User: The target is a lipocalin-like domain-containing protein from a Bacteroidales bacterium.

Target sequence: MNPFTKLIFLCSILAIMASSCDDEPIETDPAKAILGKWILIEMRGMGTIKIKPNGSYIEYLKDGIMRRYDALDKEMKYTIYYFADSTLNVRIAYFEEDGTELWQKYLFKFSDKNSILTTDMSPWADAMFDVFVEKRIE

Starting minibinder: MKERIYRIYMEAPPEEAIRELEEIKEGLRRTFPEGRRRGISPEDAAALLRLIDDTIILIKNIRAQLAAQ

Computed backbone of the complex, before any changes:
Amino acid sequence: MNPFTKLIFLCSILAIMASSCDDEPIETDPAKAILGKWILIEMRGMGTIKIKPNGSYIEYLKDGIMRRYDALDKEMKYTIYYFADSTLNVRIAYFEEDGTELWQKYLFKFSDKNSILTTDMSPWADAMFDVFVEKRIE
Amino acid sequence: MKERIYRIYMEAPPEEAIRELEEIKEGLRRTFPEGRRRGISPEDAAALLRLIDDTIILIKNIRAQLAAQ
């Protein structure tokens, strides 16, 4: 088998392998993986609380915008978020009086093909519940 | 403050509990800029605001489940 024939054969193998990888790979960029709608299904801390869907959701939008829909009060509230290193950061309060902002920092983990998001604020907060499990719905 | 929030969750009727928790949240929002100078850290204030919101979410979820029965 001459060198040219070996090259054609190798290129053919690479093409077949590329074709066999037509399954969408799992997104590894957190800023892309978080986009979409999520529902809170579990809180952990002083115990474990399972939460049934009630129409409420959390939506992460592009450009660092997120919103929470409260289905019981039919209210949408907006805030901002960003990723830094291995943390998710969410602004939970803004004081117009002096421009002060309060941010909550979370460790985060995507699991189950990015359909489950687990966030953990315990390194920075001492709260009754500090771990939140969210399931993608869109 | 955490003990007060916990007691409200455990003891008050759902609508009263939500009202009381919203009032605590509003009080923190009004006083936090000055309060941080009295030893309340931004991290502690953020954790309290998050705790209140999560507690309200929990109570609303329970209320919705009871109404569906």

All structures and outcomes here are computed predictions, not experimental measurements.

What does R50Y do to the binder?

Model: It is predicted to weaken binding. An aromatic ring replaces a positive charge on helix 3, but neither design has a reliable placement on the target, so contacts cannot explain the loss.

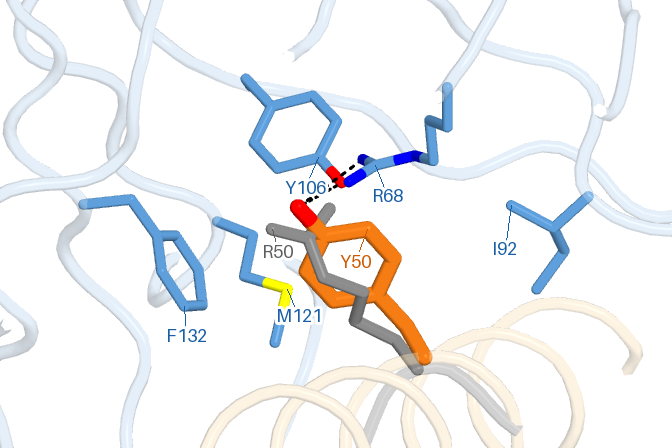
R50Y near target R68, I92 and M121, with the old side chain gray, the new one orange and target residues blue. These views use one predicted model apiece and draw its polar contacts as dashes; the text follows the consensus of the predictions, so the two can differ.

User: What about L51F, next door?

Model: This is a poorer predicted binder than the start, which remains the baseline. The bulkier hydrophobic side chain leaves the binding position unresolved.

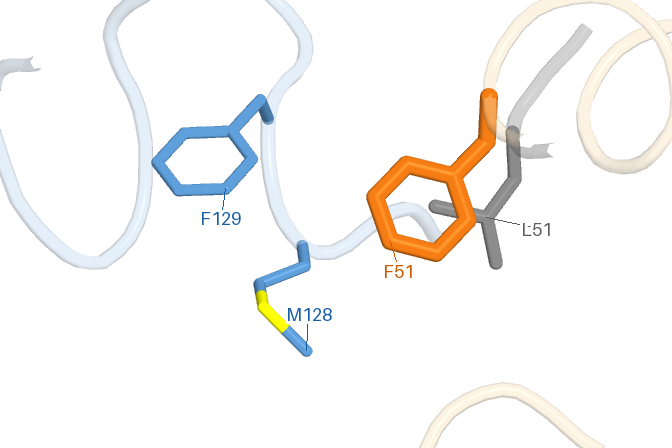
L51F with target M128 and F129.

User: And A64P?

Model: A predicted loss. Proline lacks the backbone NH that a helix uses for hydrogen bonding and may disturb helix 3, though there is no dependable complex to check this against.

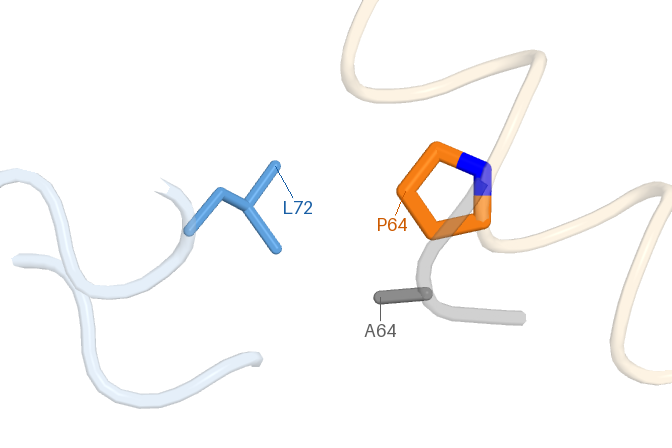
A64P beside target L72.

User: How does R50L fare?

Model: It is inferior by the score. Leucine, like tyrosine, removes the charge without settling the binder on the target.

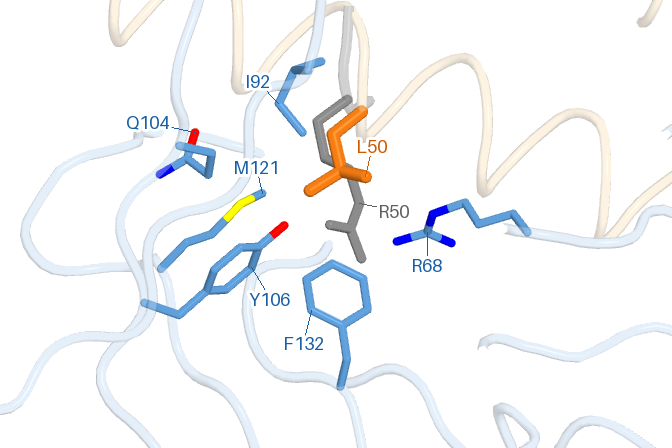
R50L with target I92, Q104 and M121.

User: What happens with D54E+N61F?

Model: The pair is predicted to weaken binding. It lengthens an acid and swaps an amide for a ring, both on helix 3. The docking stays uncertain, and the two effects cannot be separated.

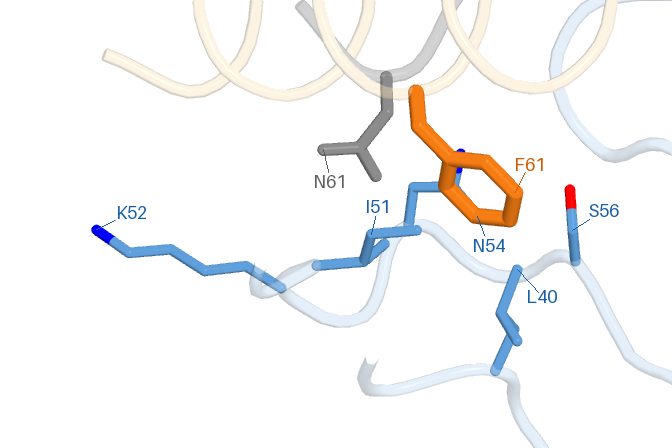
N61F with target I51, K52 and N54.

User: And L51Y+L58R?

Model: Another predicted loss. Two helix 3 leucines become more polar, with no trustworthy contacts to show which matters.

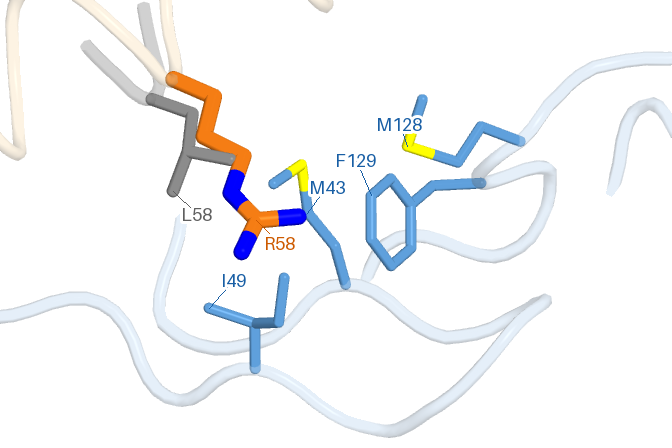
L58R with target M43, I49 and F129.

User: What does F32R+Q65Y give?

Model: A poorer predicted binder. Helix 2 trades a ring for a charge and helix 3 gains a ring, yet no clear binding mode emerges.

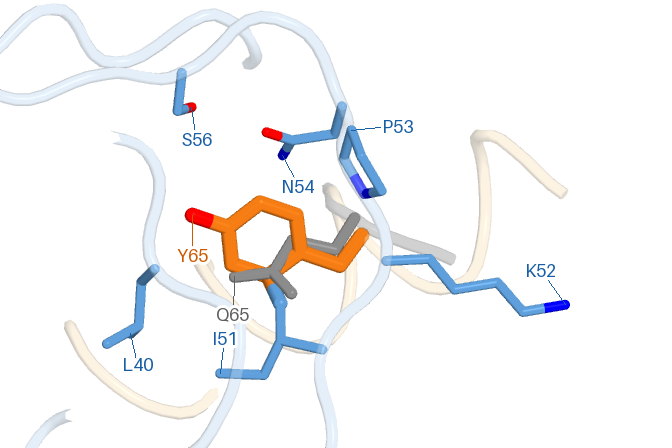
Q65Y near target I51, K52 and N54, with the old binder laid onto the new pose.

User: How about L51R+I57M?

Model: This is inferior by the score, so the start is still the baseline. Adding a charge and a flexible methionine to helix 3 leaves the interface undefined.

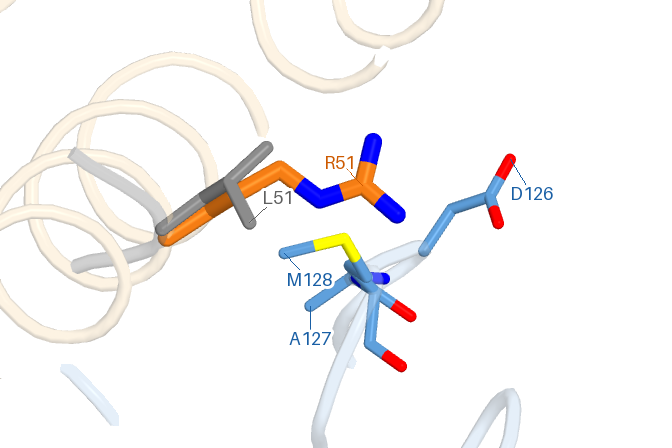
L51R with target D126, A127 and M128.

User: What if the charge is reversed with R50E?

Model: That is predicted to weaken binding. All three replacements for the binder's R50 fare worse, hinting that arginine is useful here even while its partners are unclear.

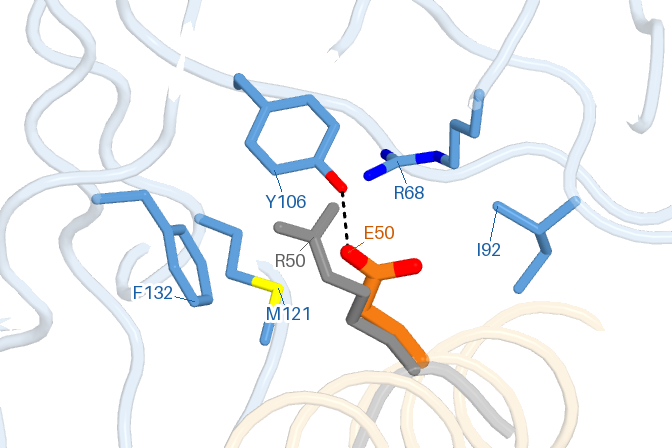
R50E with target R68, I92 and Y106.

User: And D54Q?

Model: A large predicted gain, and the new baseline. The binder now takes a definite position, with its Q54 on helix 3 resting against target F129 and hydrogen bonding to that loop residue's backbone. A neutral amide probably suits this hydrophobic spot because it can donate a hydrogen bond and costs less to bury than an acid.

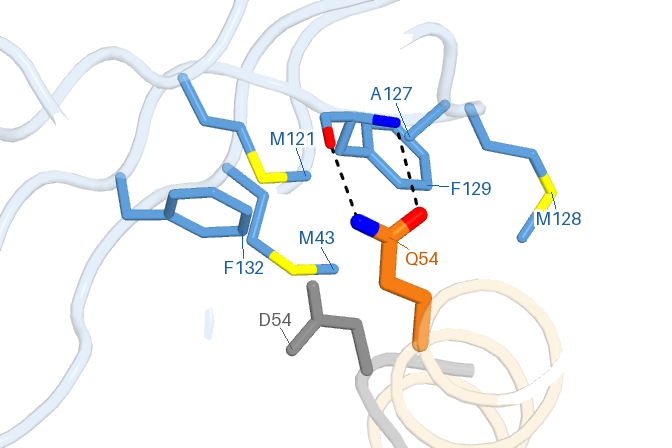
D54Q with target M128, F129 and F132.

User: What does L58T do to this baseline?

Model: It is predicted to weaken binding greatly. The binder's L58, a helical turn from Q54, lies against target I49 and F129, and with threonine the docking becomes uncertain again. The shorter, more polar side chain probably cannot fill that hydrophobic patch.

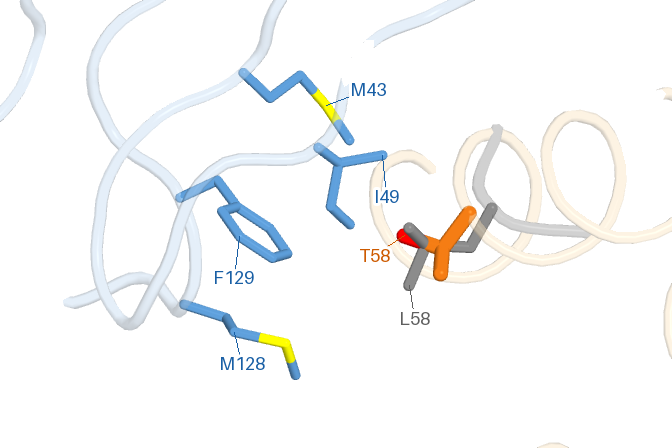
L58T with target M43, I49 and F129.

User: How does R50E behave now that Q54 is present?

Model: It makes a far poorer predicted binder. The binder's R50 hydrogen bonds to target Q104 and lies along M121 and A125, whereas the glutamate version has no reliable placement. Glutamate is shorter and cannot donate that bond, which may explain the result.

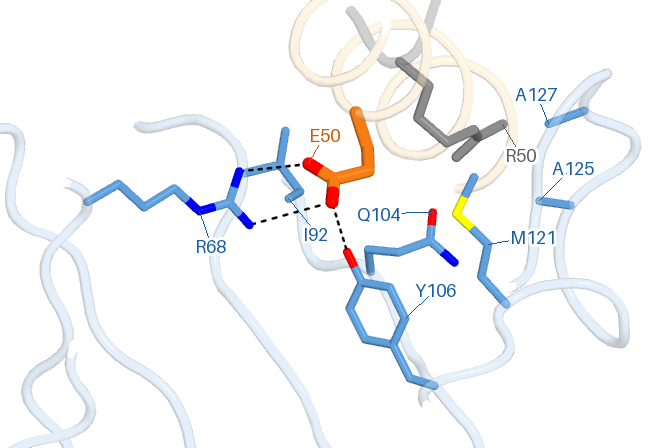
R50E with target Q104, M121 and A125.

User: What about R29F, on helix 2?

Model: It is superior by the score and is carried forward. The binder's arginine touches target F95, while phenylalanine reaches both F95 and A93. A nonpolar ring seems a better match for these hydrophobic strand residues.

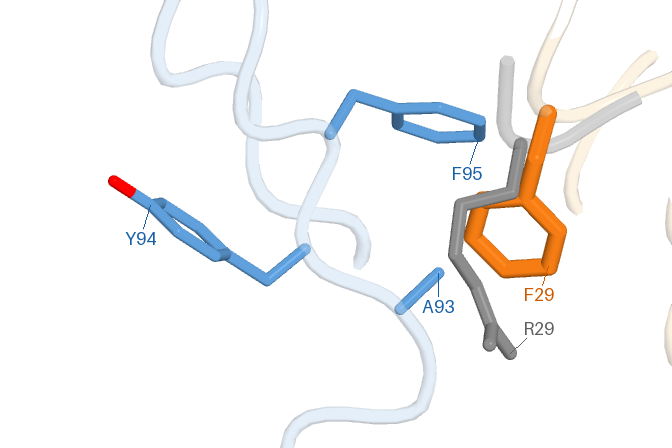
R29F with target A93, Y94 and F95.

User: And P42D?

Model: This is predicted to strengthen binding, so it joins the baseline. Proline on helix 3 only grazes target L102, while aspartate sits against it. Elsewhere, binder R36 gains a salt bridge to target D98, and binder F32 leaves target T100. An acid is no obvious partner for leucine, so the benefit may come from this rearrangement.

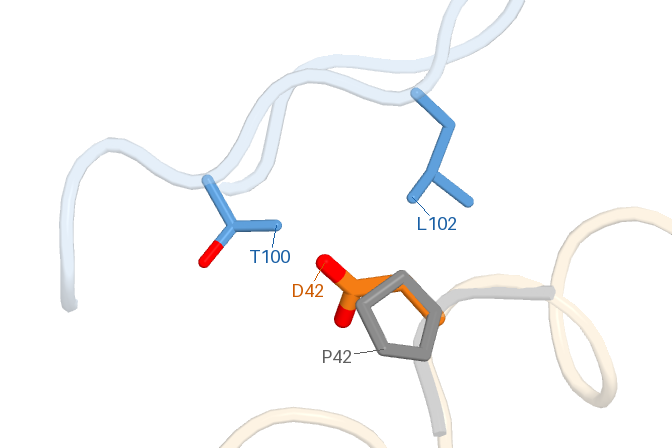
P42D with target T100 and L102.

User: What comes of E22R+Q54L?

Model: A large predicted loss. On helix 2, R22 turns a like-charge encounter with target D73 into a salt bridge. However, binder L54 touches target F132 in place of F129 and loses the backbone hydrogen bond, while binder L51 loses target M128. Releasing that loop probably outweighs the new charge pair, although neither edit is tested alone.

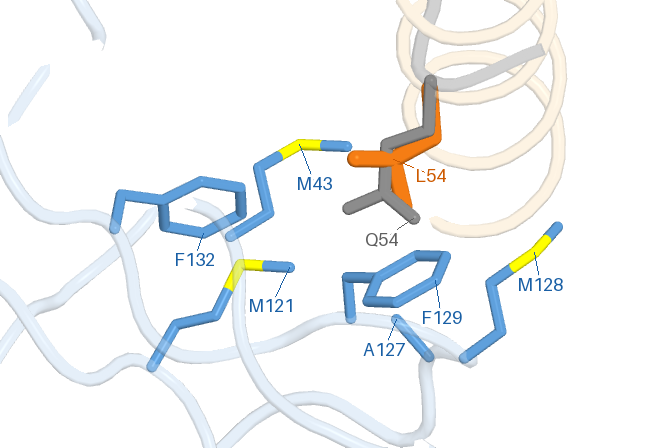
Q54L with target M128, F129 and F132.

User: What does R50M do?

Model: It is far inferior by the score. Methionine keeps target M121 and adds I92, but gives up A125 and the hydrogen bond to Q104. Further along helix 3, binder N61 loses its bond to the backbone of target K50, and binder A68 leaves target K52. New contacts from binder K2 to target D126 and binder A64 to target L72 do not compensate. Arginine's polar tip seems to matter as well as its length.

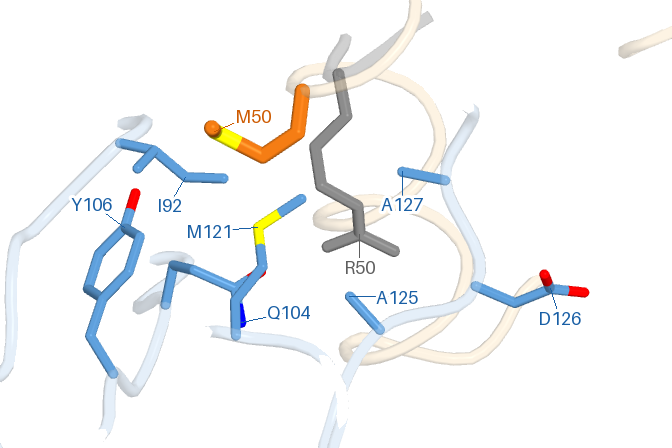
R50M with target I92, Q104 and M121.

User: And F29E?

Model: It is predicted to weaken binding, so phenylalanine stays. Glutamate keeps target F95 but loses A93, and the design falls behind even though binder K25 no longer sits near the like charge of target K77. With both arginine and glutamate faring worse, this position appears to prefer a nonpolar side chain.

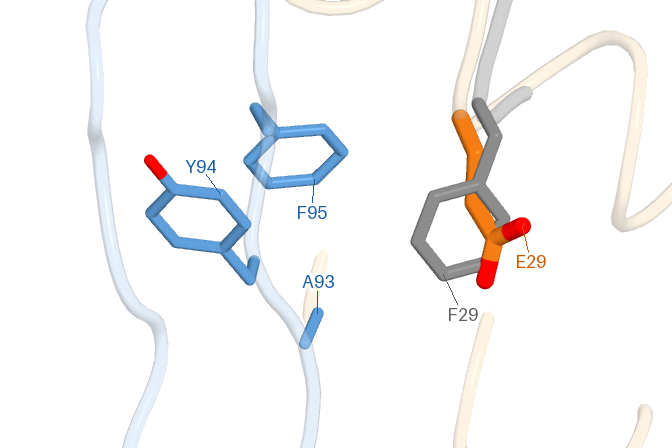
F29E with target A93, Y94 and F95.

User: How does P33V+A46M fare?

Model: It is a far better predicted binder and becomes the baseline. On helix 3, binder A46 hardly reaches target I92 and L102, whereas methionine packs against both, plus W103 and Q104. On helix 2, binder P33 touches target F95 and E97, but valine has no consistent partner.

Binder K2 also gains a salt bridge to target D126 and contact with A127 and M128. Binder E22 and K25 no longer crowd the like charges of target D73 and K77, while binder F29 loses target A93. Filling space along the target's strands is a plausible cause, but removing a helical proline could also help, so neither edit gets sole credit.

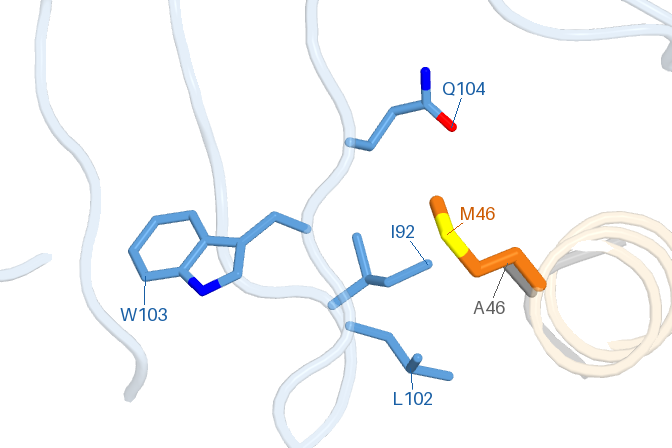
A46M with target I92, L102, W103 and Q104.

User: What about I5R+R36M?

Model: A large predicted loss, with no dependable docking left. In the baseline, binder I5 on helix 1 rests on target M128, and binder R36 on helix 2 lies against target F95 while forming salt bridges with E97 and D98. The edits put a charge at a hydrophobic contact and remove one beside an acidic loop. Either could be responsible.

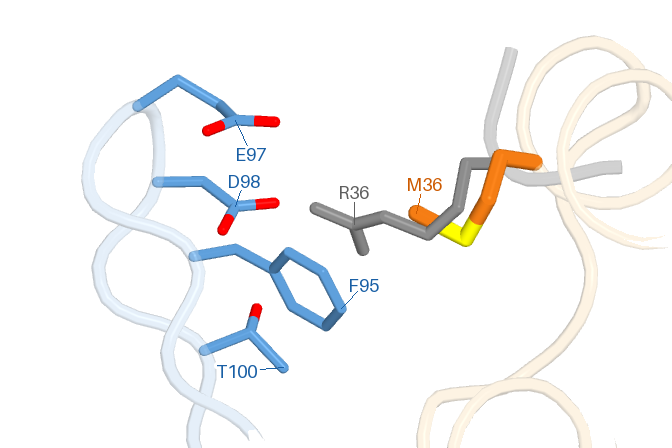
R36M with target F95, E97 and D98, the variant laid onto the earlier design's pose.

User: Which design is best overall?

Model: The one carrying R29F+P33V+P42D+A46M+D54Q. It is a far better predicted binder than the start, and its modelled interface is confident.

Its sequence: MKERIYRIYMEAPPEEAIRELEEIKEGLFRTFVEGRRRGISDEDAMALLRLIDQTIILIKNIRAQLAAQ

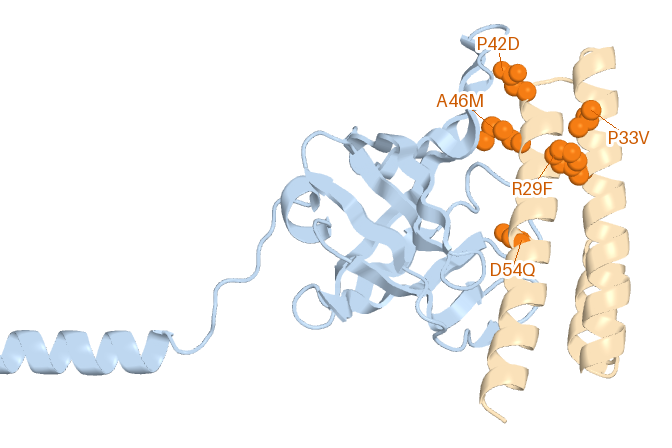
The whole final complex, with the target pale blue, the binder pale orange and side chains that differ from the start as orange spheres.

User: What does this target want from a binder?

Model: The predictions favor hydrophobic packing anchored by well-placed polar groups, mostly on helix 3. Binder Q54 supplies a neutral amide that, in the final model, bonds to the backbone of target M128 and F129. Around it, binder I5 and L51 cover target M128, binder Y6 and L58 meet target F129, and binder I57 meets target L40 and M43. Binder R50 provides a long hydrogen-bond donor for target Q104, and binder M46 a flexible nonpolar chain for target I92 and L102.

At the edges, the models pair binder K2 with target D126, binder R36 with target E97 and D98, and binder K60 with target D70 and D73. Binder N61 bonds to the backbone of target K50 and K52. They also favor aspartate over proline at binder position 42 and phenylalanine over charged residues at 29, although F29 has no steady contact in the final complex.

The predictions argue against replacing binder R50, putting an acid at position 54 or shrinking L58 to threonine. Less certainly, since the evidence comes from paired edits, they also disfavor leucine at 54, a charge at 5 and removing the charge at 36.